Side-chain substitutions in a minibinder against a bacteriophage protein

Target, a bacteriophage protein: MAAGTWTLTNEGRTKLLDGTFDIDSDTWKCALFLSTSNLAAGSTTYAALTNEHANANGYLTGGKSVTLALSGTTTVTVSLTDNTWTASGGSIVARFAVIYEVAGRVLAYALLDSTPADVTVTTGNALNVLGTNGVFTLA

Starting design, a 68-residue minibinder: SYRYKDGDHMYIEIEKGDKTYEFFVDKKNPILKIVINSEDEGGSKTIKSKNIEDIYKAVDEYIEKILN

The site on the target comprises a short helix (Tyr46, Ala47 and Ala48), the strand residues Lys29 and Tyr100, and loops carrying Thr45, Leu49, Asn55, Leu60 to Gly62, and Val102 to Arg105. The binder meets it mainly with side chains on its first three strands. Each step modifies the running best, which is initially the starting design. All structures and outcomes come from computation rather than experiment.

Step 1 changes binder Phe24 to Thr, and the variant ranks far below the running best for predicted binding. From strand 2, the phenyl ring lies against target Tyr46, Ala47, Tyr100 and Gly104. With threonine, no reliable binding pose emerges. A small, polar side chain probably cannot cover this largely nonpolar patch.

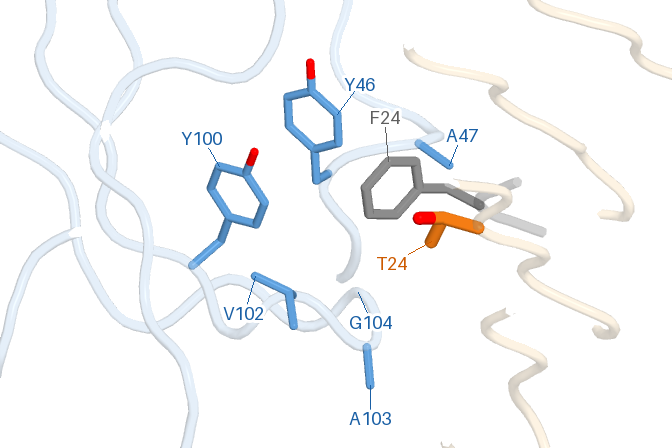
Binder Phe24 to Thr, with the old side chain in gray, the new one in orange, and target residues including Tyr46, Ala47 and Tyr100 in blue. The close-ups each come from a single predicted structure, whose polar contacts are dashed; some don't hold up in repeat predictions, and the text doesn't count them.

In step 2, changing binder Lys33 to Phe is predicted to disfavour the interaction. The lysine, on strand 3, rests against target Tyr46 and Ala47 and hydrogen bonds to the backbone of target Leu49. The variant cannot be placed with confidence. Phenylalanine offers nonpolar surface but lacks both a flexible chain and a donor group, which may account for the loss.

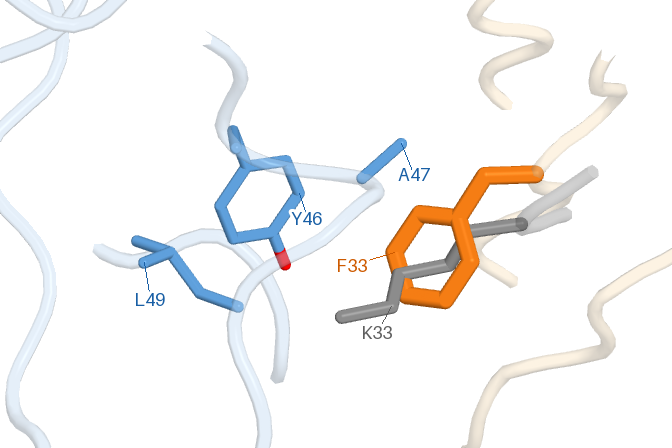
Binder Lys33 to Phe beside target Tyr46, Ala47 and Leu49.

When binder Asp26 to Ser and Ile31 to Trp are modelled together in step 3, the complex is destabilized. Asp26, on strand 2, touches and hydrogen bonds to target Thr45, while Ile31, on strand 3, covers target Ala47 and Ala48. The new pose is uncertain. Serine may be too short for the bond, or tryptophan too bulky for the helix surface, but the effects cannot be separated.

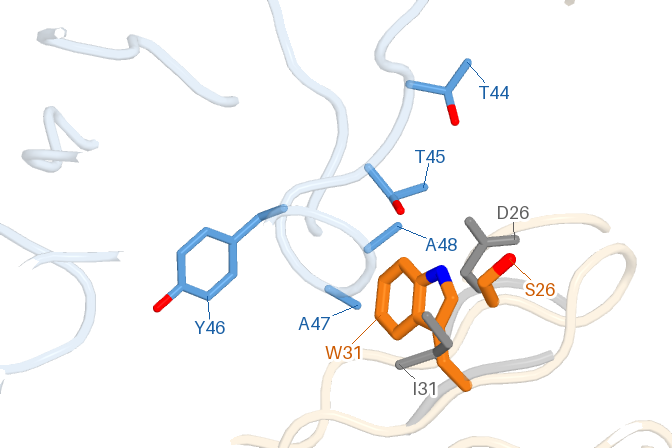
Binder Asp26 to Ser and Ile31 to Trp, laid onto the earlier pose near target Thr44 through Ala48.

Given binder Gly42 to Val in step 4, the variant is expected to fall far short of the running best. This loop glycine only grazes target Asn55, yet no dependable pose is found without it. So slight a contact does not explain the result. The loop may need backbone angles that a branched residue adopts poorly.

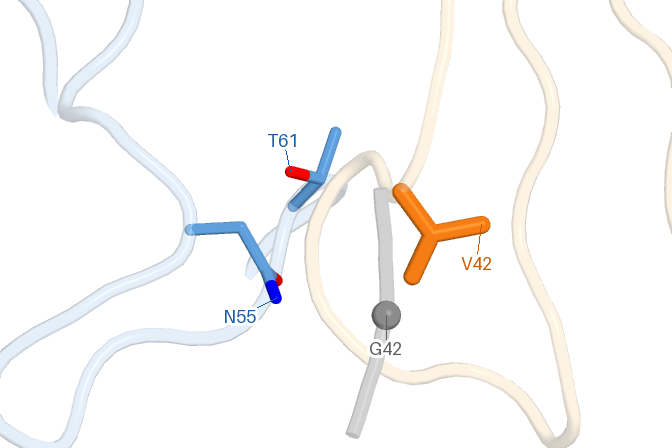
Binder Gly42 to Val, laid onto the earlier pose near target Asn55 and Thr61.

With binder Asp26 to Asn in step 5, the computed interaction is essentially undisturbed. Asparagine stays against target Thr45 but loses the hydrogen bond. Elsewhere, binder Lys5 gains a hydrogen bond to the backbone of target Thr20 and a salt bridge to the target's own Asp26. The lost bond may be minor or may be offset by these gains. The starting design remains the running best.

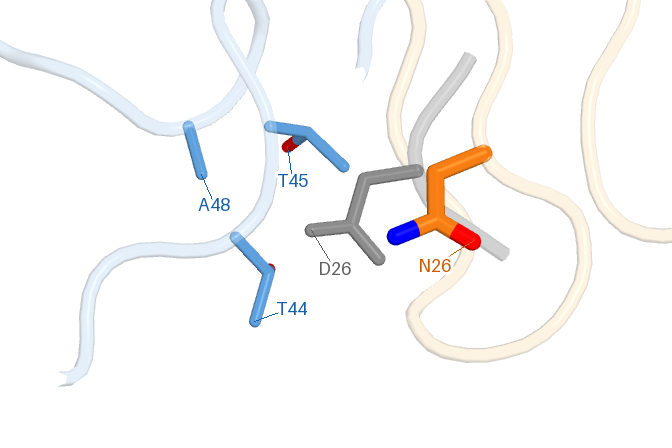
Binder Asp26 to Asn beside target Thr44, Thr45 and Ala48.

Step 6 changes binder Val35 to Glu, and predicted binding is severely impaired. The valine, on strand 3, sits against target Tyr46 and Thr61, whereas the variant has no well-defined placement. The likely cost is stripping water from a carboxylate where a small hydrocarbon group fitted.

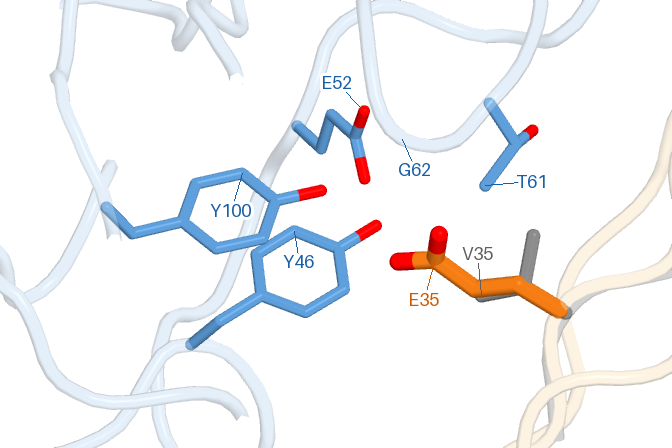
Binder Val35 to Glu, laid onto the earlier pose among target Tyr46, Glu52, Thr61 and Tyr100.

In step 7, the binder Tyr4 to Phe variant ranks above the running best for predicted binding and replaces it. Neither residue makes a lasting target contact from this loop position, so any benefit of removing the hydroxyl appears indirect. Neighbouring binder Lys5 now hydrogen bonds to the backbone of target Thr20, pairs with target Asp26 and touches target Glu101, while binder Phe24 loses contact with target Gly104. Similar Lys5 bonds brought no net gain in step 5, so they are a doubtful explanation.

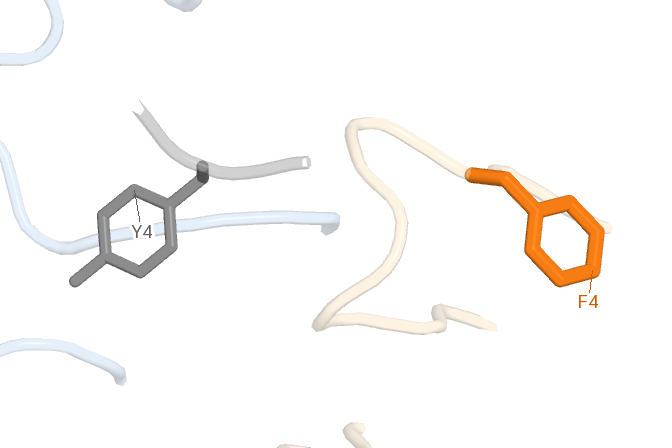
Binder Tyr4 to Phe, with the old binder laid onto the new pose and no target residue near enough to draw.

In step 8, changing binder His9 to Ile is predicted to favour the interaction, and the substitution is carried forward. In the running best, this strand 1 histidine contacts target Thr45, Gly104 and Arg105. Isoleucine lies against target Ala103 and Arg105, where it may better match the alanine methyl and the arginine's hydrocarbon stem. Binder Lys5 also trades its links to target Thr20 and Asp26 for a salt bridge to target Glu101, and binder Phe24 gains contact with target Ala47. The improvement comes despite binder Asp8 approaching the like-charged target Glu11.

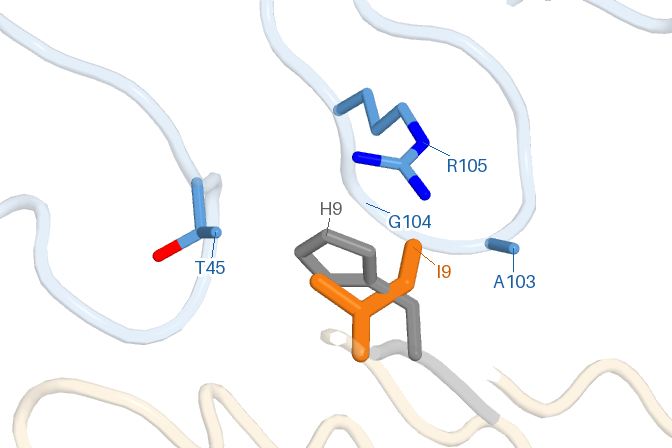
Binder His9 to Ile beside target Thr45, Ala103, Gly104 and Arg105.

When binder Phe4 to Tyr and Asn29 to Asp are modelled in step 9, the complex is stabilized, and both are kept alongside Ile9. The restored Tyr4 still has no persistent target contact, and loop residue 29 only brushes target Ala48 as either amide or acid. The contacts do not explain the gain, and neither substitution can be credited alone.

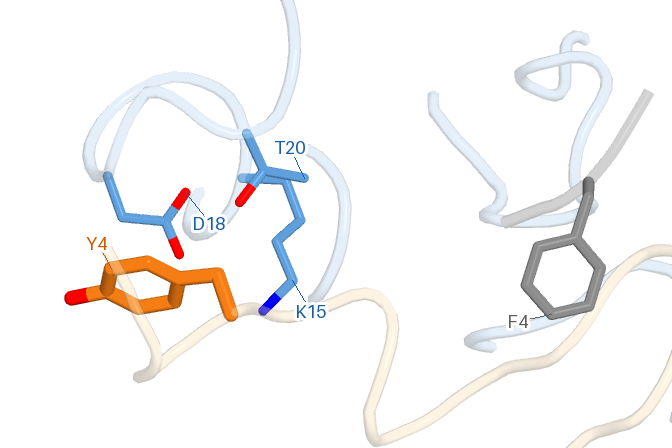
Binder Phe4 to Tyr, with the old binder laid onto the new pose and target Lys15, Asp18 and Thr20 drawn.

Given binder Ile31 to Lys in step 10, the variant is expected to bind far less well than the running best. Isoleucine spans target Ala47 and Ala48, but lysine keeps only Ala48, and binder Lys33 loses a hydrogen bond to the backbone of target Tyr46. The two alanine methyl groups presumably offer little to a charged side chain.

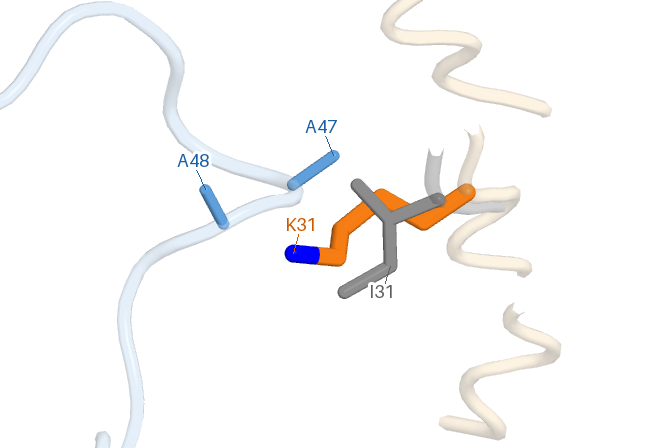
Binder Ile31 to Lys beside target Ala47 and Ala48.

With binder Ile31 to Glu in step 11, the computed interaction is strongly undermined. Glutamate holds neither target alanine, and other contacts shift. Binder Phe24 exchanges target Ala47 and Ala103 for Val102, binder Ile9 exchanges target Arg105 for Gly104, and binder Lys5 regains its salt bridge to target Asp26. Since both signs fare badly at position 31, charge or side-chain length is the probable obstacle.

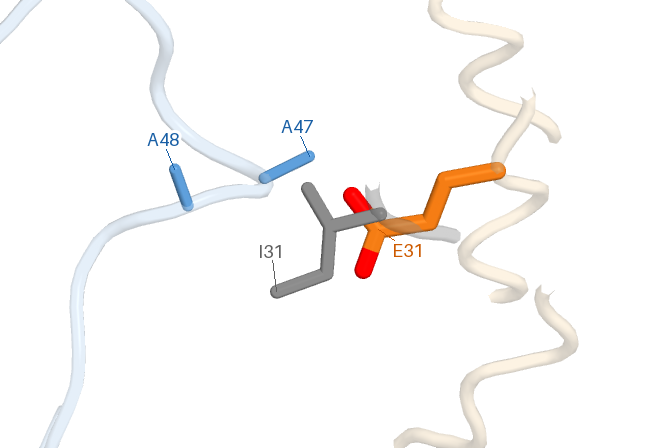
Binder Ile31 to Glu beside target Ala47 and Ala48.

Step 12 combines binder Phe24 to Tyr with Asn37 to Asp, and predicted binding is impaired. Tyrosine retains the ring's contacts with target Tyr46, Ala47, Tyr100, Ala103 and Gly104. Binder residue 37, on strand 3, goes from skimming target Lys29 and Thr61 to skimming Leu60. These small changes give no clear cause, although a partly buried hydroxyl or the added charge could be responsible.

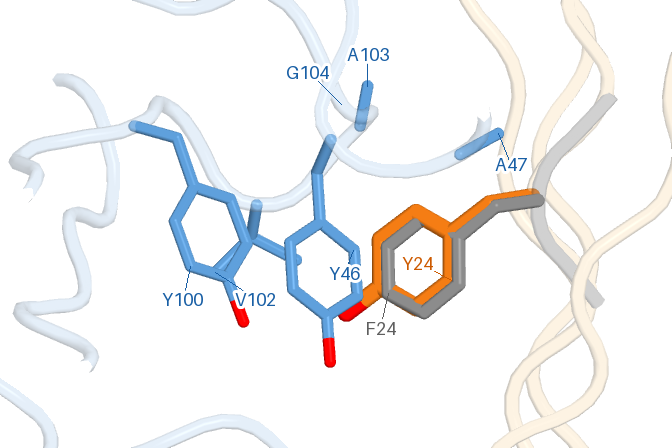
Binder Phe24 to Tyr among target Tyr46, Ala47, Tyr100 and Val102 through Gly104.

In step 13, the variant with binder Phe24 to Tyr and Val35 to Leu ranks far lower than the running best for predicted binding. Leucine still meets target Tyr46 and Thr61, but the ring at binder position 24 loses target Ala47. Binder Lys33 gives up its hydrogen bonds to the backbone of target Tyr46 and Leu49 for a salt bridge to target Glu52, and the backbone of binder Ser38 loses its bond to target Asn55. Two enlarged side chains may together push the sheet out of its close fit.

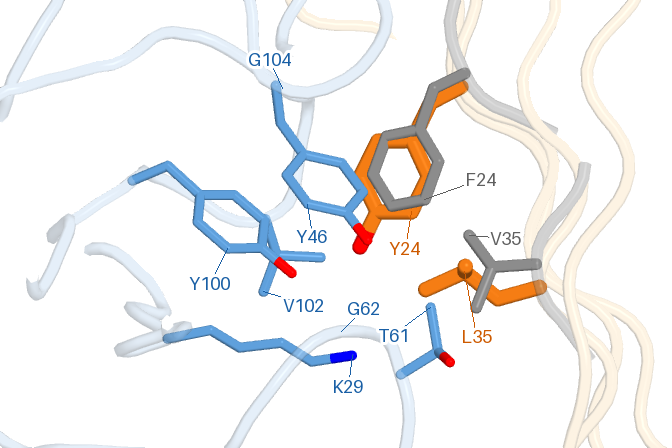
Binder Phe24 to Tyr and Val35 to Leu among target residues including Tyr46, Thr61 and Tyr100.

In step 14, changing binder Ile31 to Val is predicted to leave the interaction about the same, and Ile31 stays. Valine covers target Ala47 and Ala48 as isoleucine does, suggesting that the extra carbon adds little.

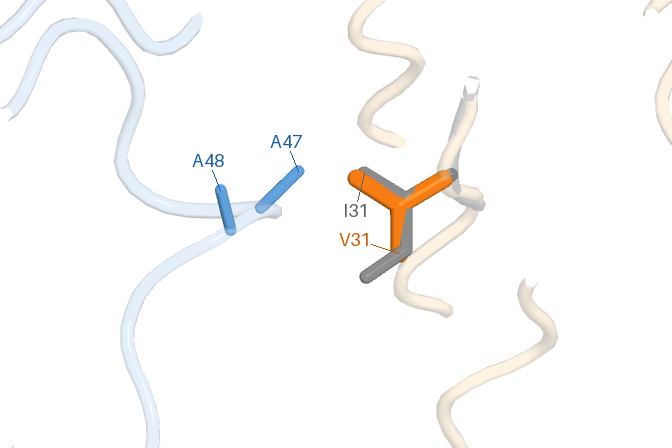
Binder Ile31 to Val beside target Ala47 and Ala48.

When binder Phe24 to Leu is modelled in step 15, the complex is destabilized. Leucine keeps target Tyr46 but no longer reaches Ala47, Tyr100, Ala103 or Gly104. Hydrophobicity alone seems insufficient here without the breadth of a flat ring.

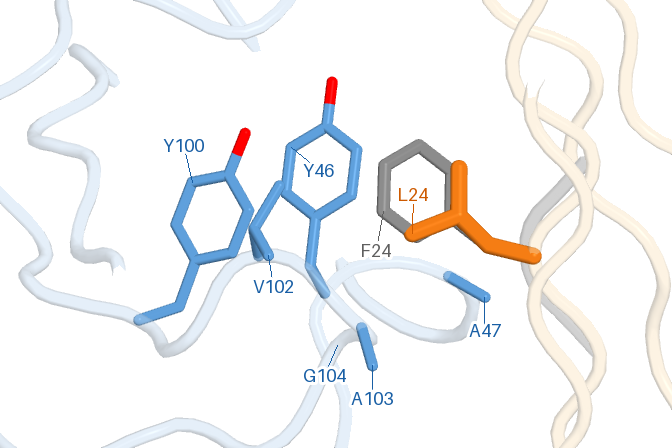
Binder Phe24 to Leu with target Tyr46, Ala47, Tyr100 and Val102 through Gly104.

Given binder Val35 to Asn and Gly42 to His in step 16, the variant is expected to fall short of the running best. Asparagine hydrogen bonds to target Tyr46 and Thr61 but loses valine's packing against Tyr46. Histidine makes fuller contact with target Asn55 than glycine does, and binder Gly43 and Ser44 engage target Thr61. As in step 13, however, binder Lys33 leaves the target backbone for target Glu52, and binder Ser38 loses its bond to target Asn55. The new polar contacts apparently do not repay these losses.

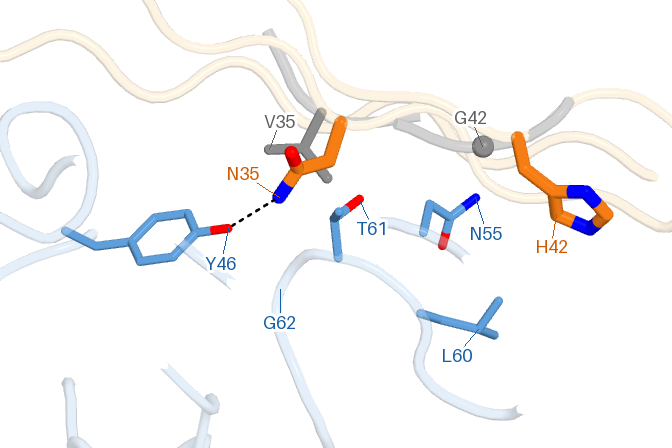
Binder Val35 to Asn and Gly42 to His near target Tyr46, Asn55 and Leu60 through Gly62.

With binder Gly42 to Thr and Gly43 to Tyr in step 17, the computed interaction is greatly weakened. Both glycines lie at the fringe of the interface. Threonine bonds through its backbone to target Asn55 and rests on target Leu60 and Thr61, while the tyrosine, on strand 4, finds no stable partner. Binder Lys33 gains bonds to target Tyr46 and Glu52, but binder Glu22 loses its salt bridge to target Lys29, and binder Phe24 parts from target Ala47 and Tyr100. Gains at the edge may come at the expense of the centre.

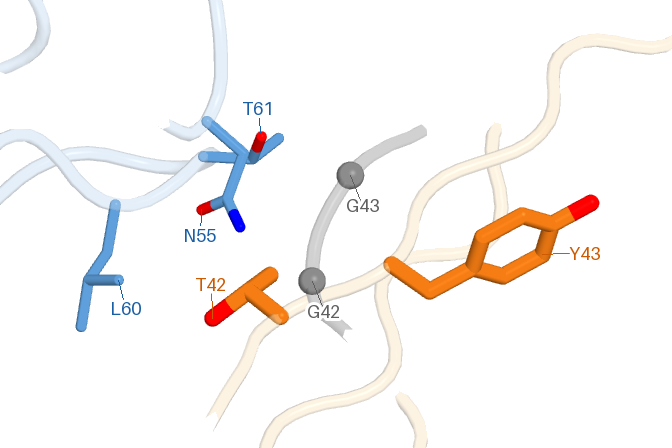
Binder Gly42 to Thr and Gly43 to Tyr near target Asn55, Leu60 and Thr61.

Step 18 changes binder Ile31 to Thr, and predicted binding is roughly preserved, so Ile31 stays. Threonine touches target Ala47 and Ala48 more lightly than isoleucine does. A compact, uncharged side chain seems to matter more here than tight packing.

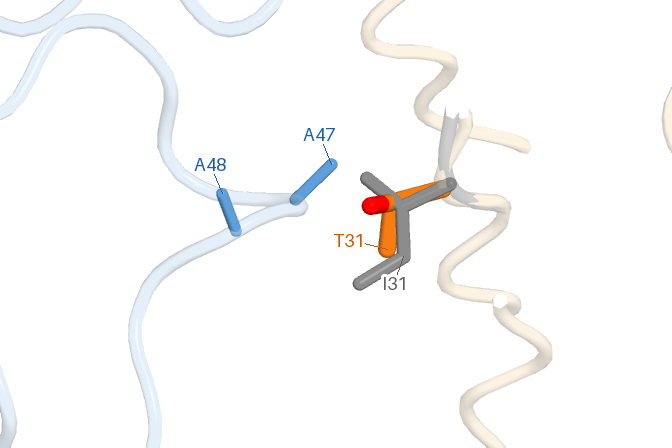
Binder Ile31 to Thr beside target Ala47 and Ala48.

The best design overall comes from step 9: SYRYKDGDIMYIEIEKGDKTYEFFVDKKDPILKIVINSEDEGGSKTIKSKNIEDIYKAVDEYIEKILN

It differs from the start by His9 to Ile and Asn29 to Asp, ranks far higher for predicted binding, and has a confidently modelled interface.

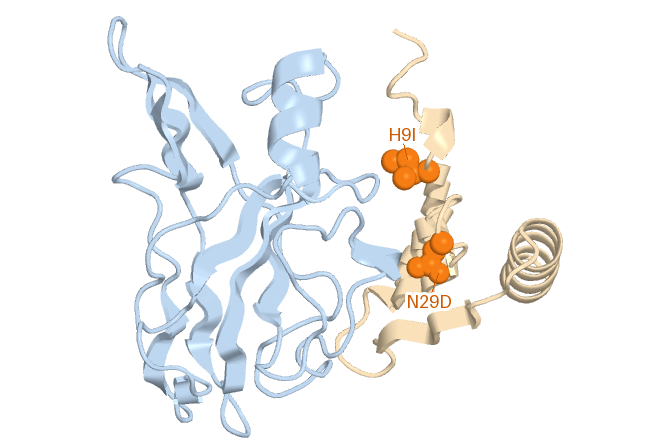
The whole final complex, with the target in pale blue, the binder in pale orange, and the substituted Ile9 and Asp29 side chains as orange spheres.

Against this target, the predictions favour a sheet that lays closely fitted nonpolar side chains around target Tyr46. Binder position 24 does best with phenylalanine, bridging target Tyr46, Tyr100 and their neighbours. Position 35 suits valine against target Tyr46 and Thr61, position 9 prefers isoleucine to histidine beside target Ala103 and Arg105, and position 31 accepts isoleucine, valine or threonine over the helix alanines. Around this core, the favoured design has binder Lys33 bonded to the backbone of target Tyr46 and Leu49, binder Glu22 paired with target Lys29, and the backbone of binder Ser38 and Glu39 bonded to target Asn55. Binder position 26 takes aspartate or asparagine against target Thr45. The predictions argue against a smaller side chain at binder position 24, charge at 31, glutamate at 35 and phenylalanine at 33, and against enlarging 24 and 35 together or replacing Gly42.